Biochemist: The target is a WD-40 repeat-containing protein from Cyanophyceae: MVNCVAITPDGQTIASASNDKTIRLWNRRRYQQRSILTGHTGWVTSIAISPDGQTIASGSADKTVRLWNLHTEKPIFSLTGHSTAVLSIAISPDGETVVSASINEVKLWSLRTGELLRNLNGCYPVTFSPDGQILVSGGGKGNIKIWR

The starting design is an 85-residue minibinder: GSSKLFDSNDKEEFIDDSIILYAAARLSKGKYMLFEINIKDAKDGDTITVLKNGKAYVKGKEQDSKYKILTEKELIEEIEKIKKQ

This is the structural model for those sequences.
């Protein structure tokens, strides 16, 4: 089962997140799987691709966020700290921040260093405004929270 | 800079007089309410609630909100229009 799909900014690569614990990369032109990114020990629930097309961020039922180099297809970081499954991932439009969310935790991490930057009292799902000035998260029971 | 949940590709970084959140609530099968909520004065962690009666709240305080009642097809079209702004 595929949980999430993302396309690189150049439109040439499709990434898919799956319950088989992998991220699969597909060459759009050839309709062929290029690669499989392995390392998660649970379902991969959500993925995002950085604006420069160089990094994939993935969230998993294994409670980790992982960062991968899209060009070399190698892992960069495994980010631990969530107490439950990571269900939603987004990358800020400026390419500096990855946000991850569970049912009761939102965490912001540096895309460059993997450092945990903030903990926010919200839940999945998460998304950034197009200019990156607002983060929107769930607030429980259908409520919405915003963060500046 | 204005912020939109269903961004239109309009890349204006800031709009001096408003920040707009677009939120959709499902009323029934195939029927949706799309809210337009000004969040200019909302602060970190403020909760936004949208109700099926067309009312919206920021931290429990009722806001001037606009909404449209749309079919699923109309909602998709409206979201695409917003994304192109």
């Amino acid at each position: 089962m595929v949980n999430c799909v993302a396309i690189t900014p150049d439109g040439q690569t499709i990434a898919s997140a799956s319950n088989d614990k992998t991220i699969r990369l597909w060459n759009r032109r050839r309709y062929q799987q290029r690669s499989i990114l392995t390392g998660h020990t649970g379902w991969v629930t959500s993925i995002a691709i950085s604006p420069d097309g160089q990094t994939i961020a993935s969230g998993s039922a294994d409670k980790t966020v992982r960062l991968w180099n899209l060009h070399t297809e190698k892992p960069i970081f495994s980010l631990t700290g969530h107490s439950t499954a990571v269900l939603s991932i987004a990358i800020s439009p400026d390419g500096e921040t990855v946000v991850s969310a569970s049912i009761n935790e939102v965490k912001l991490w540096s895309l460059r260093t993997g450092e945990l930057l903030r903990n926010l009292n919200g839940c999945y799902p998460v998304t950034f405004s197009p200019d990156g000035q607002i983060l929107v998260s769930g607030g429980g029971k259908g409520n919405i929270k915003i963060w500046r | 800079g204005s912020s939109k949940l269903f961004d239109s590709n309009d890349k204006e970084e800031f709009i001096d007089d408003s920040i707009i959140l677009y939120a959709a609530a499902r009323l029934s099968k195939g029927k949706y309410m799309l809210f337009e909520i000004n969040i200019k004065d909302a602060k970190d962690g403020d909760t936004i609630t949208v109700l099926k009666n067309g009312k919206a709240y920021v931290k429990g305080k009722e806001q001037d909100s606009k909404y449209k009642i749309l079919t699923e097809k109309e909602l998709i079209e409206e979201i695409e229009k917003i994304k192109k702004q």

Where do they meet?

Structural biologist: The structures and binding outcomes here all come from a prediction model, and none is measured. The binder's fourth strand pairs with a target strand through backbone hydrogen bonds: binder Gly45 and Asp46 to target Ile146, and binder Ile48 to target Ile144. Nearby, a binder loop reaches target Arg118, Trp147 and Arg148.

Biochemist: Let's compare each candidate with the reference, the best design so far. What happens with glutamine in place of Lys40?

Structural biologist: Predicted binding is about the same. Either residue in this binder loop only grazes target Arg148. The pose shifts, but the starting design remains the reference.

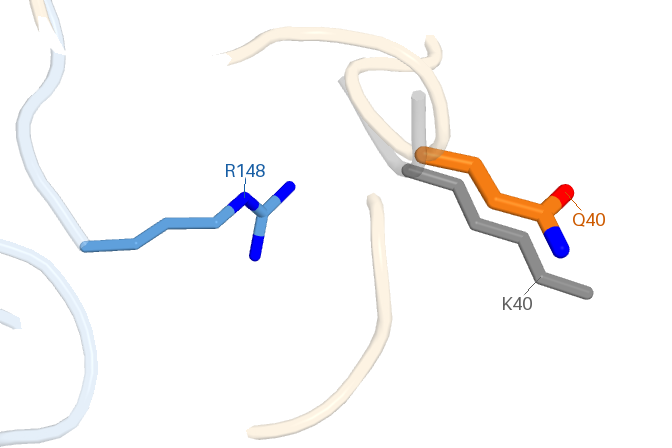
Glutamine (orange) in place of binder Lys40 (gray), with target Arg148 (blue). Here and below, any dashes link polar atoms that lie close in one sampled model; the text counts only contacts that most of the models share.

Biochemist: And leucine in place of Glu12?

Structural biologist: That is a better predicted binder, and the new reference. Glutamate, on the binder's first strand, has no steady partner, whereas leucine nestles against target Pro125, Val136, Ser137 and Ile144. This largely nonpolar patch probably suits a hydrocarbon side chain better than a charge. The pose also shifts, bringing binder Phe6 against target Gly142 and Ile144 and letting binder Ser8 hydrogen-bond to target Tyr124.

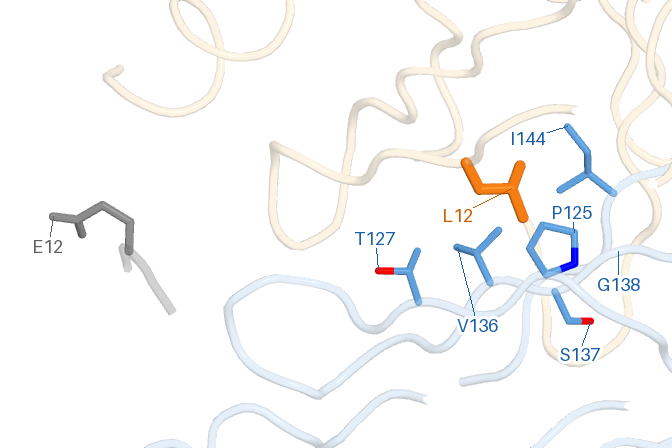
Leucine in place of Glu12, with the old binder laid onto the new pose, beside target Pro125, Val136, Ser137 and Ile144.

Biochemist: What about glutamate in place of Asp44?

Structural biologist: The calculation disfavors it. Both loop residues lie against target Trp147 and hydrogen-bond to the backbone of target Arg148. Glutamate keeps the charge and adds one methylene, and the contacts don't explain the decline.

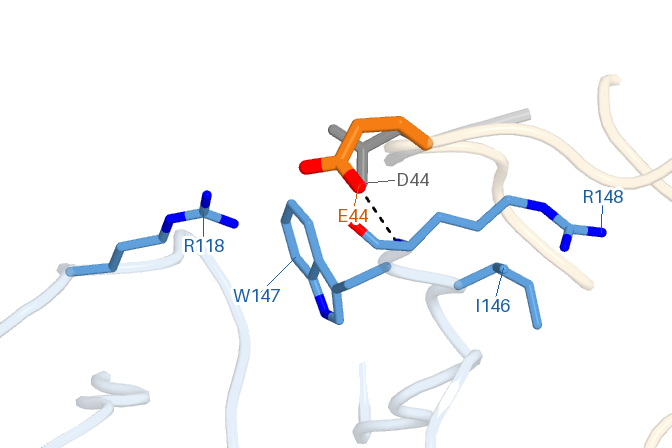
Glutamate in place of Asp44, with target Arg118, Ile146, Trp147 and Arg148.

Biochemist: Aspartate in place of Ser18?

Structural biologist: This candidate is a poorer predicted binder. The loop serine rests on target Ile134. Aspartate keeps that contact and hydrogen-bonds to target Ser129, but sits near target Asp131, where repulsion may outweigh the new bond. Elsewhere, binder Leu21 gains contact with target Ile144, while binder Ser8 loses target Tyr124.

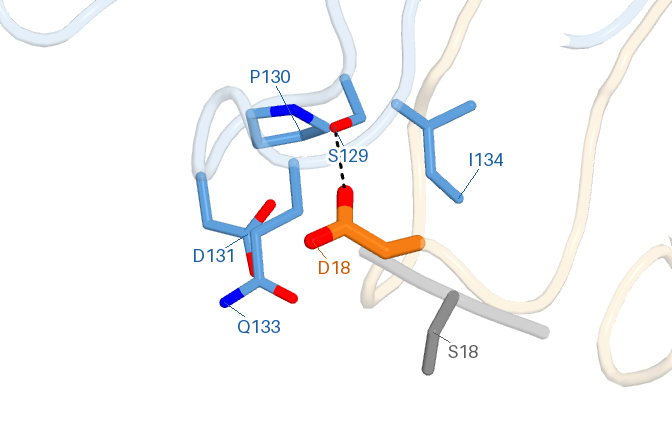
Aspartate in place of Ser18, with target Ser129, Asp131 and Ile134.

Biochemist: How does leucine in place of Asp46 fare?

Structural biologist: It is disfavored by the calculation. Aspartate, on the fourth strand, pairs its backbone with target Ile146, but with leucine the binder cannot be placed reliably. Leucine could make the same backbone bond, so the cause is unclear.

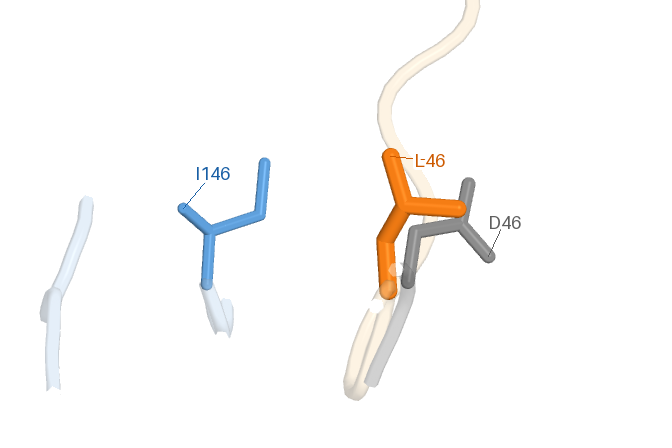
Leucine in place of Asp46, with target Ile146.

Biochemist: And arginine in place of Ile15?

Structural biologist: A far poorer predicted binder. The loop isoleucine only brushes target Pro130, yet arginine leaves the binding mode uncertain. A long, charged side chain may be hard to accommodate here.

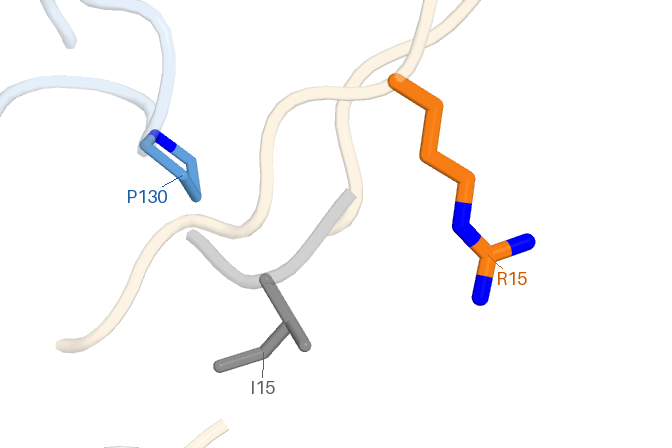
Arginine in place of Ile15, laid onto the reference pose, with target Pro130.

Biochemist: What does serine in place of Asp44 do?

Structural biologist: It makes a poorer predicted binder. Serine preserves the contact with target Trp147 and the bond to target Arg148's backbone, and even adds packing against that arginine. Since glutamate also falls short, aspartate's length and charge may matter together, though the contacts don't show why.

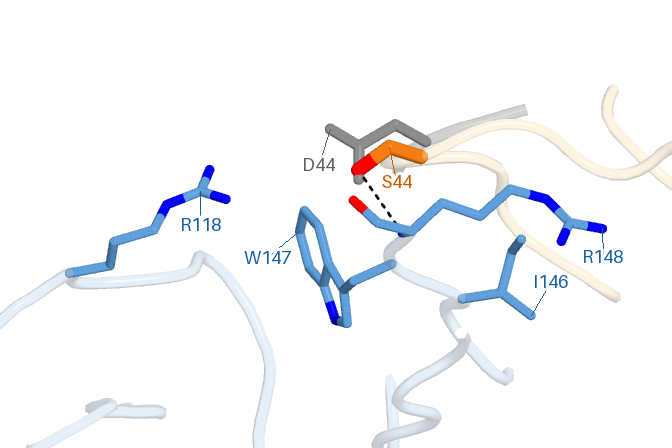
Serine in place of Asp44, with target Arg118, Ile146, Trp147 and Arg148.

Biochemist: Proline in place of Leu12?

Structural biologist: The calculation disfavors this swap. Leucine covers the target patch around Val136 and Ile144, while proline yields no dependable complex. Although nonpolar, proline lacks leucine's reach and probably distorts the first strand.

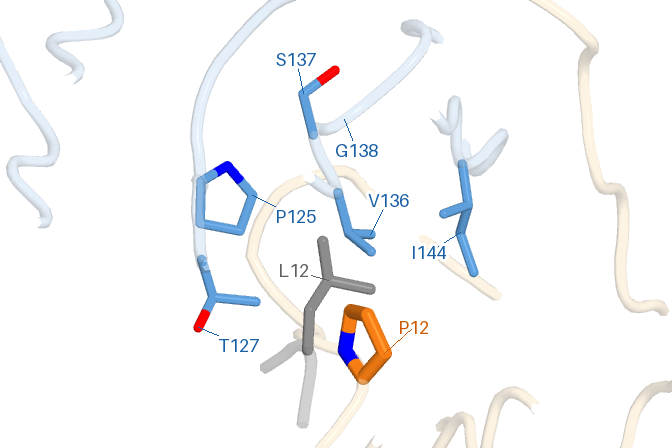
Proline in place of Leu12, with target Pro125, Val136, Ser137 and Ile144.

Biochemist: How about glutamine in place of Phe14?

Structural biologist: That candidate is a poorer predicted binder. The ring, also on the first strand, lies across target Ser129, Pro130, Ile134 and Val136. With glutamine, no convincing arrangement emerges, plausibly because a polar amide cannot replace that broad hydrophobic surface.

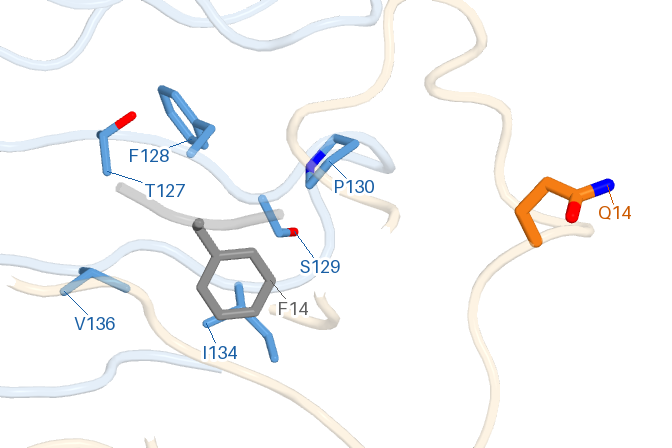
Glutamine in place of Phe14, laid onto the reference pose, with target Ser129, Pro130, Ile134 and Val136.

Biochemist: And proline in place of Asp46?

Structural biologist: It is strongly disfavored by the calculation, and the binder's placement becomes unreliable. Proline has no amide hydrogen and restricts the backbone, so it probably disrupts the pairing with target Ile146. That could explain why it fares even worse than leucine.

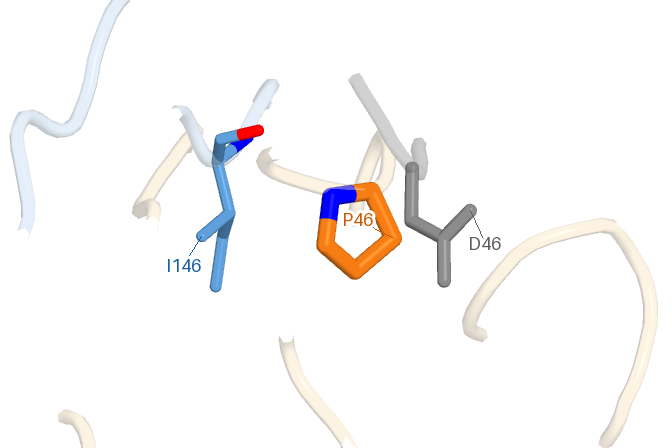
Proline in place of Asp46, laid onto the reference pose, with target Ile146.

Biochemist: What about isoleucine in place of Asn9?

Structural biologist: This is a far better predicted binder and becomes the reference, keeping Leu12. The loop asparagine makes no lasting contact, but isoleucine settles against target Pro125, Gly142 and Ile144, apparently extending the hydrophobic cluster around binder Leu12. Binder Val50 adds a backbone hydrogen bond with target Gly142, and binder Ser18 bonds to target Asp131's backbone. In exchange, binder Phe6 loses target Ile144, and binder Ser8 loses target Tyr124.

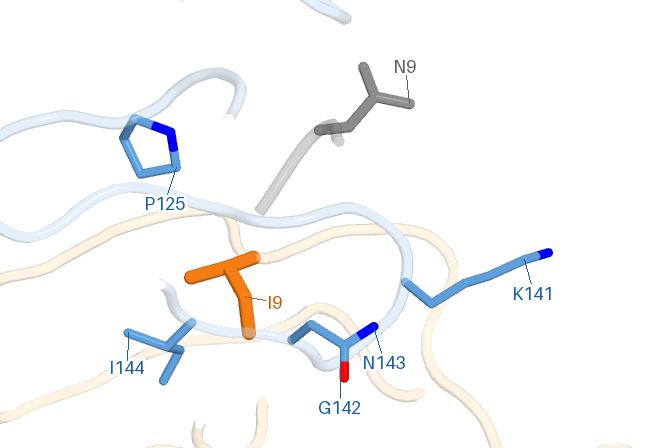
Isoleucine in place of Asn9, with the old binder laid onto the new pose, beside target Pro125, Gly142 and Ile144.

Biochemist: Leucine in place of Phe6?

Structural biologist: The calculation has no real preference, so Phe6 stays. In this loop, phenylalanine leans on target Gly142, whereas leucine bonds to it backbone to backbone, and binder Leu5 picks up target Lys141. The changes may simply offset each other.

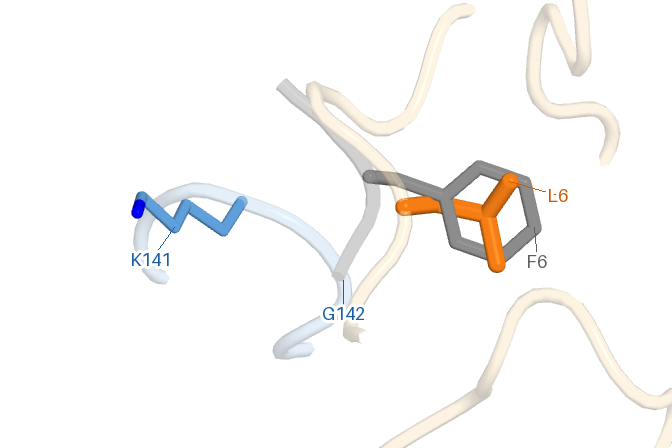
Leucine in place of Phe6, with target Lys141 and Gly142.

Biochemist: How does alanine in place of Ile15 fare?

Structural biologist: The calculation favors it, and Ala15 joins the reference. Like isoleucine, it scarcely reaches target Pro130, so contacts don't account for the gain. A small side chain may let the loop sit more comfortably.

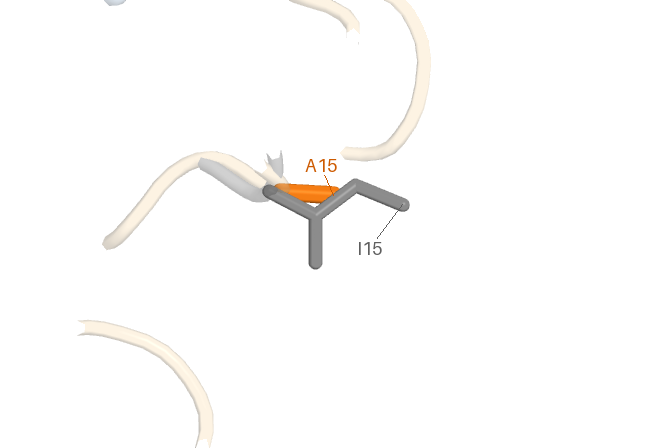
Alanine in place of Ile15, with no target residue close enough to be drawn.

Biochemist: And valine in place of Ala42?

Structural biologist: Predicted binding is essentially unchanged, and the reference keeps alanine. Both loop residues hydrogen-bond through their backbone to target Arg148. Valine adds contact with target Ile146, and binder Asp44 with target Arg148, without evident benefit.

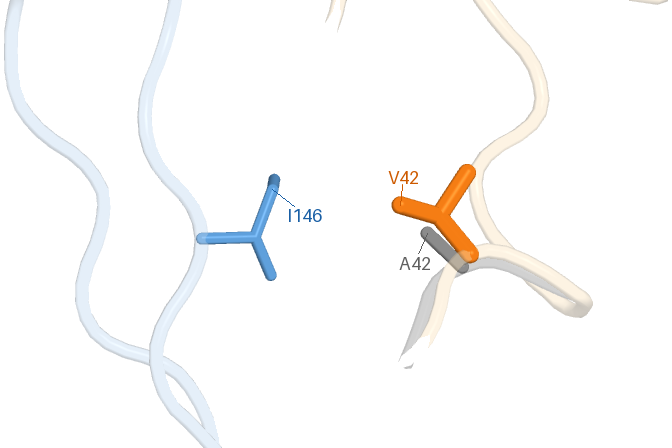
Valine in place of Ala42, with target Ile146.

Biochemist: Glutamate in place of Ala15?

Structural biologist: That gives a far poorer predicted binder. Alanine skims target Pro130, while glutamate leaves no trustworthy placement. With both charges doing badly and alanine beating isoleucine, this position seems to prefer something small and neutral.

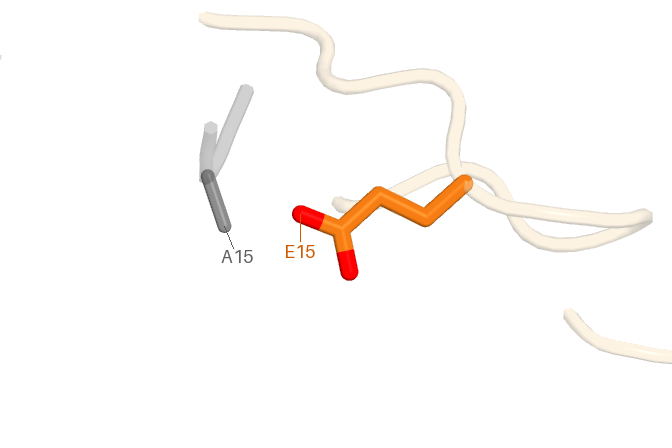
Glutamate in place of Ala15, laid onto the reference pose, with no target residue close enough to be drawn.

Biochemist: What about asparagine in place of Ser8?

Structural biologist: It is neither favored nor disfavored by the calculation, so Ser8 stays. The loop serine lightly touches target Tyr124 and Lys141. Asparagine hydrogen-bonds to that tyrosine, and binder Asp7 gains a backbone bond with the lysine. Such bonds may do little more than replace bonds to water.

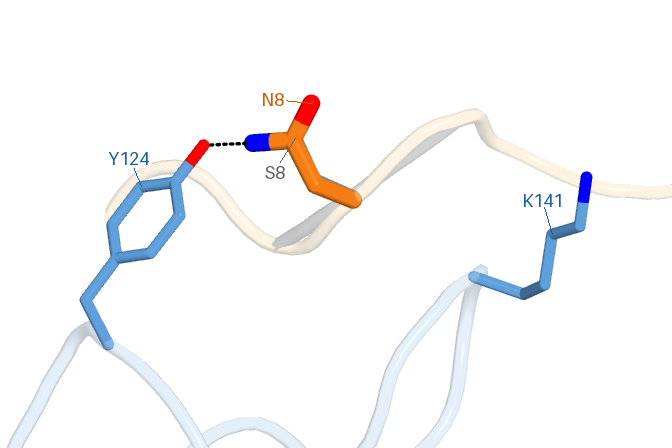
Asparagine in place of Ser8, with target Tyr124 and Lys141.

Biochemist: Which candidate ranks highest overall?

Structural biologist: The one with isoleucine in place of Asn9, leucine in place of Glu12 and alanine in place of Ile15. It is a far better predicted binder than the start, with a confidently modelled interface: GSSKLFDSIDKLEFADDSIILYAAARLSKGKYMLFEINIKDAKDGDTITVLKNGKAYVKGKEQDSKYKILTEKELIEEIEKIKKQ

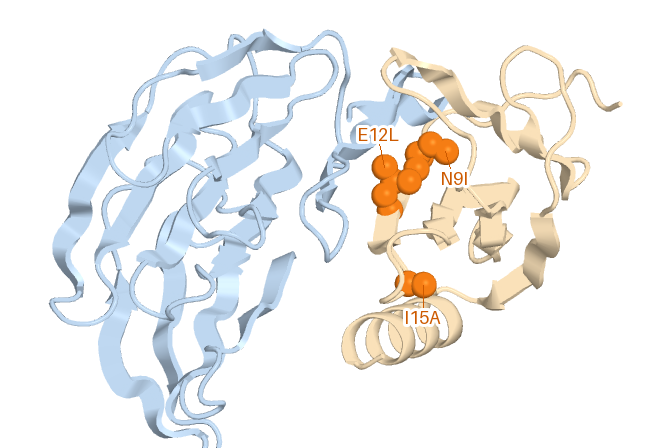
The whole final complex, with the target pale blue, the binder pale orange and the side chains that differ from the start as orange spheres.

Biochemist: So what does this target want from a binder?

Structural biologist: The predictions favor strand pairing with hydrophobic packing beside it. Binder Gly45, Asp46, Ile48 and Val50 bond along the backbone of target Ile146, Ile144 and Gly142. Branched nonpolar side chains at binder positions 9 and 12 cover target Pro125 and Ile144, and an aromatic ring at 14 covers target Ile134 and Val136. Around that core, they favor small, neutral alanine at binder position 15, serine at 18, and aspartate at 44 and 46.

They disfavor proline at binder strand positions 12 and 46, polar side chains at 9, 12 and 14, either charge at 15, and a negative charge at 18, near target Asp131. Extra contacts from binder positions 8 and 42 bring no clear predicted gain.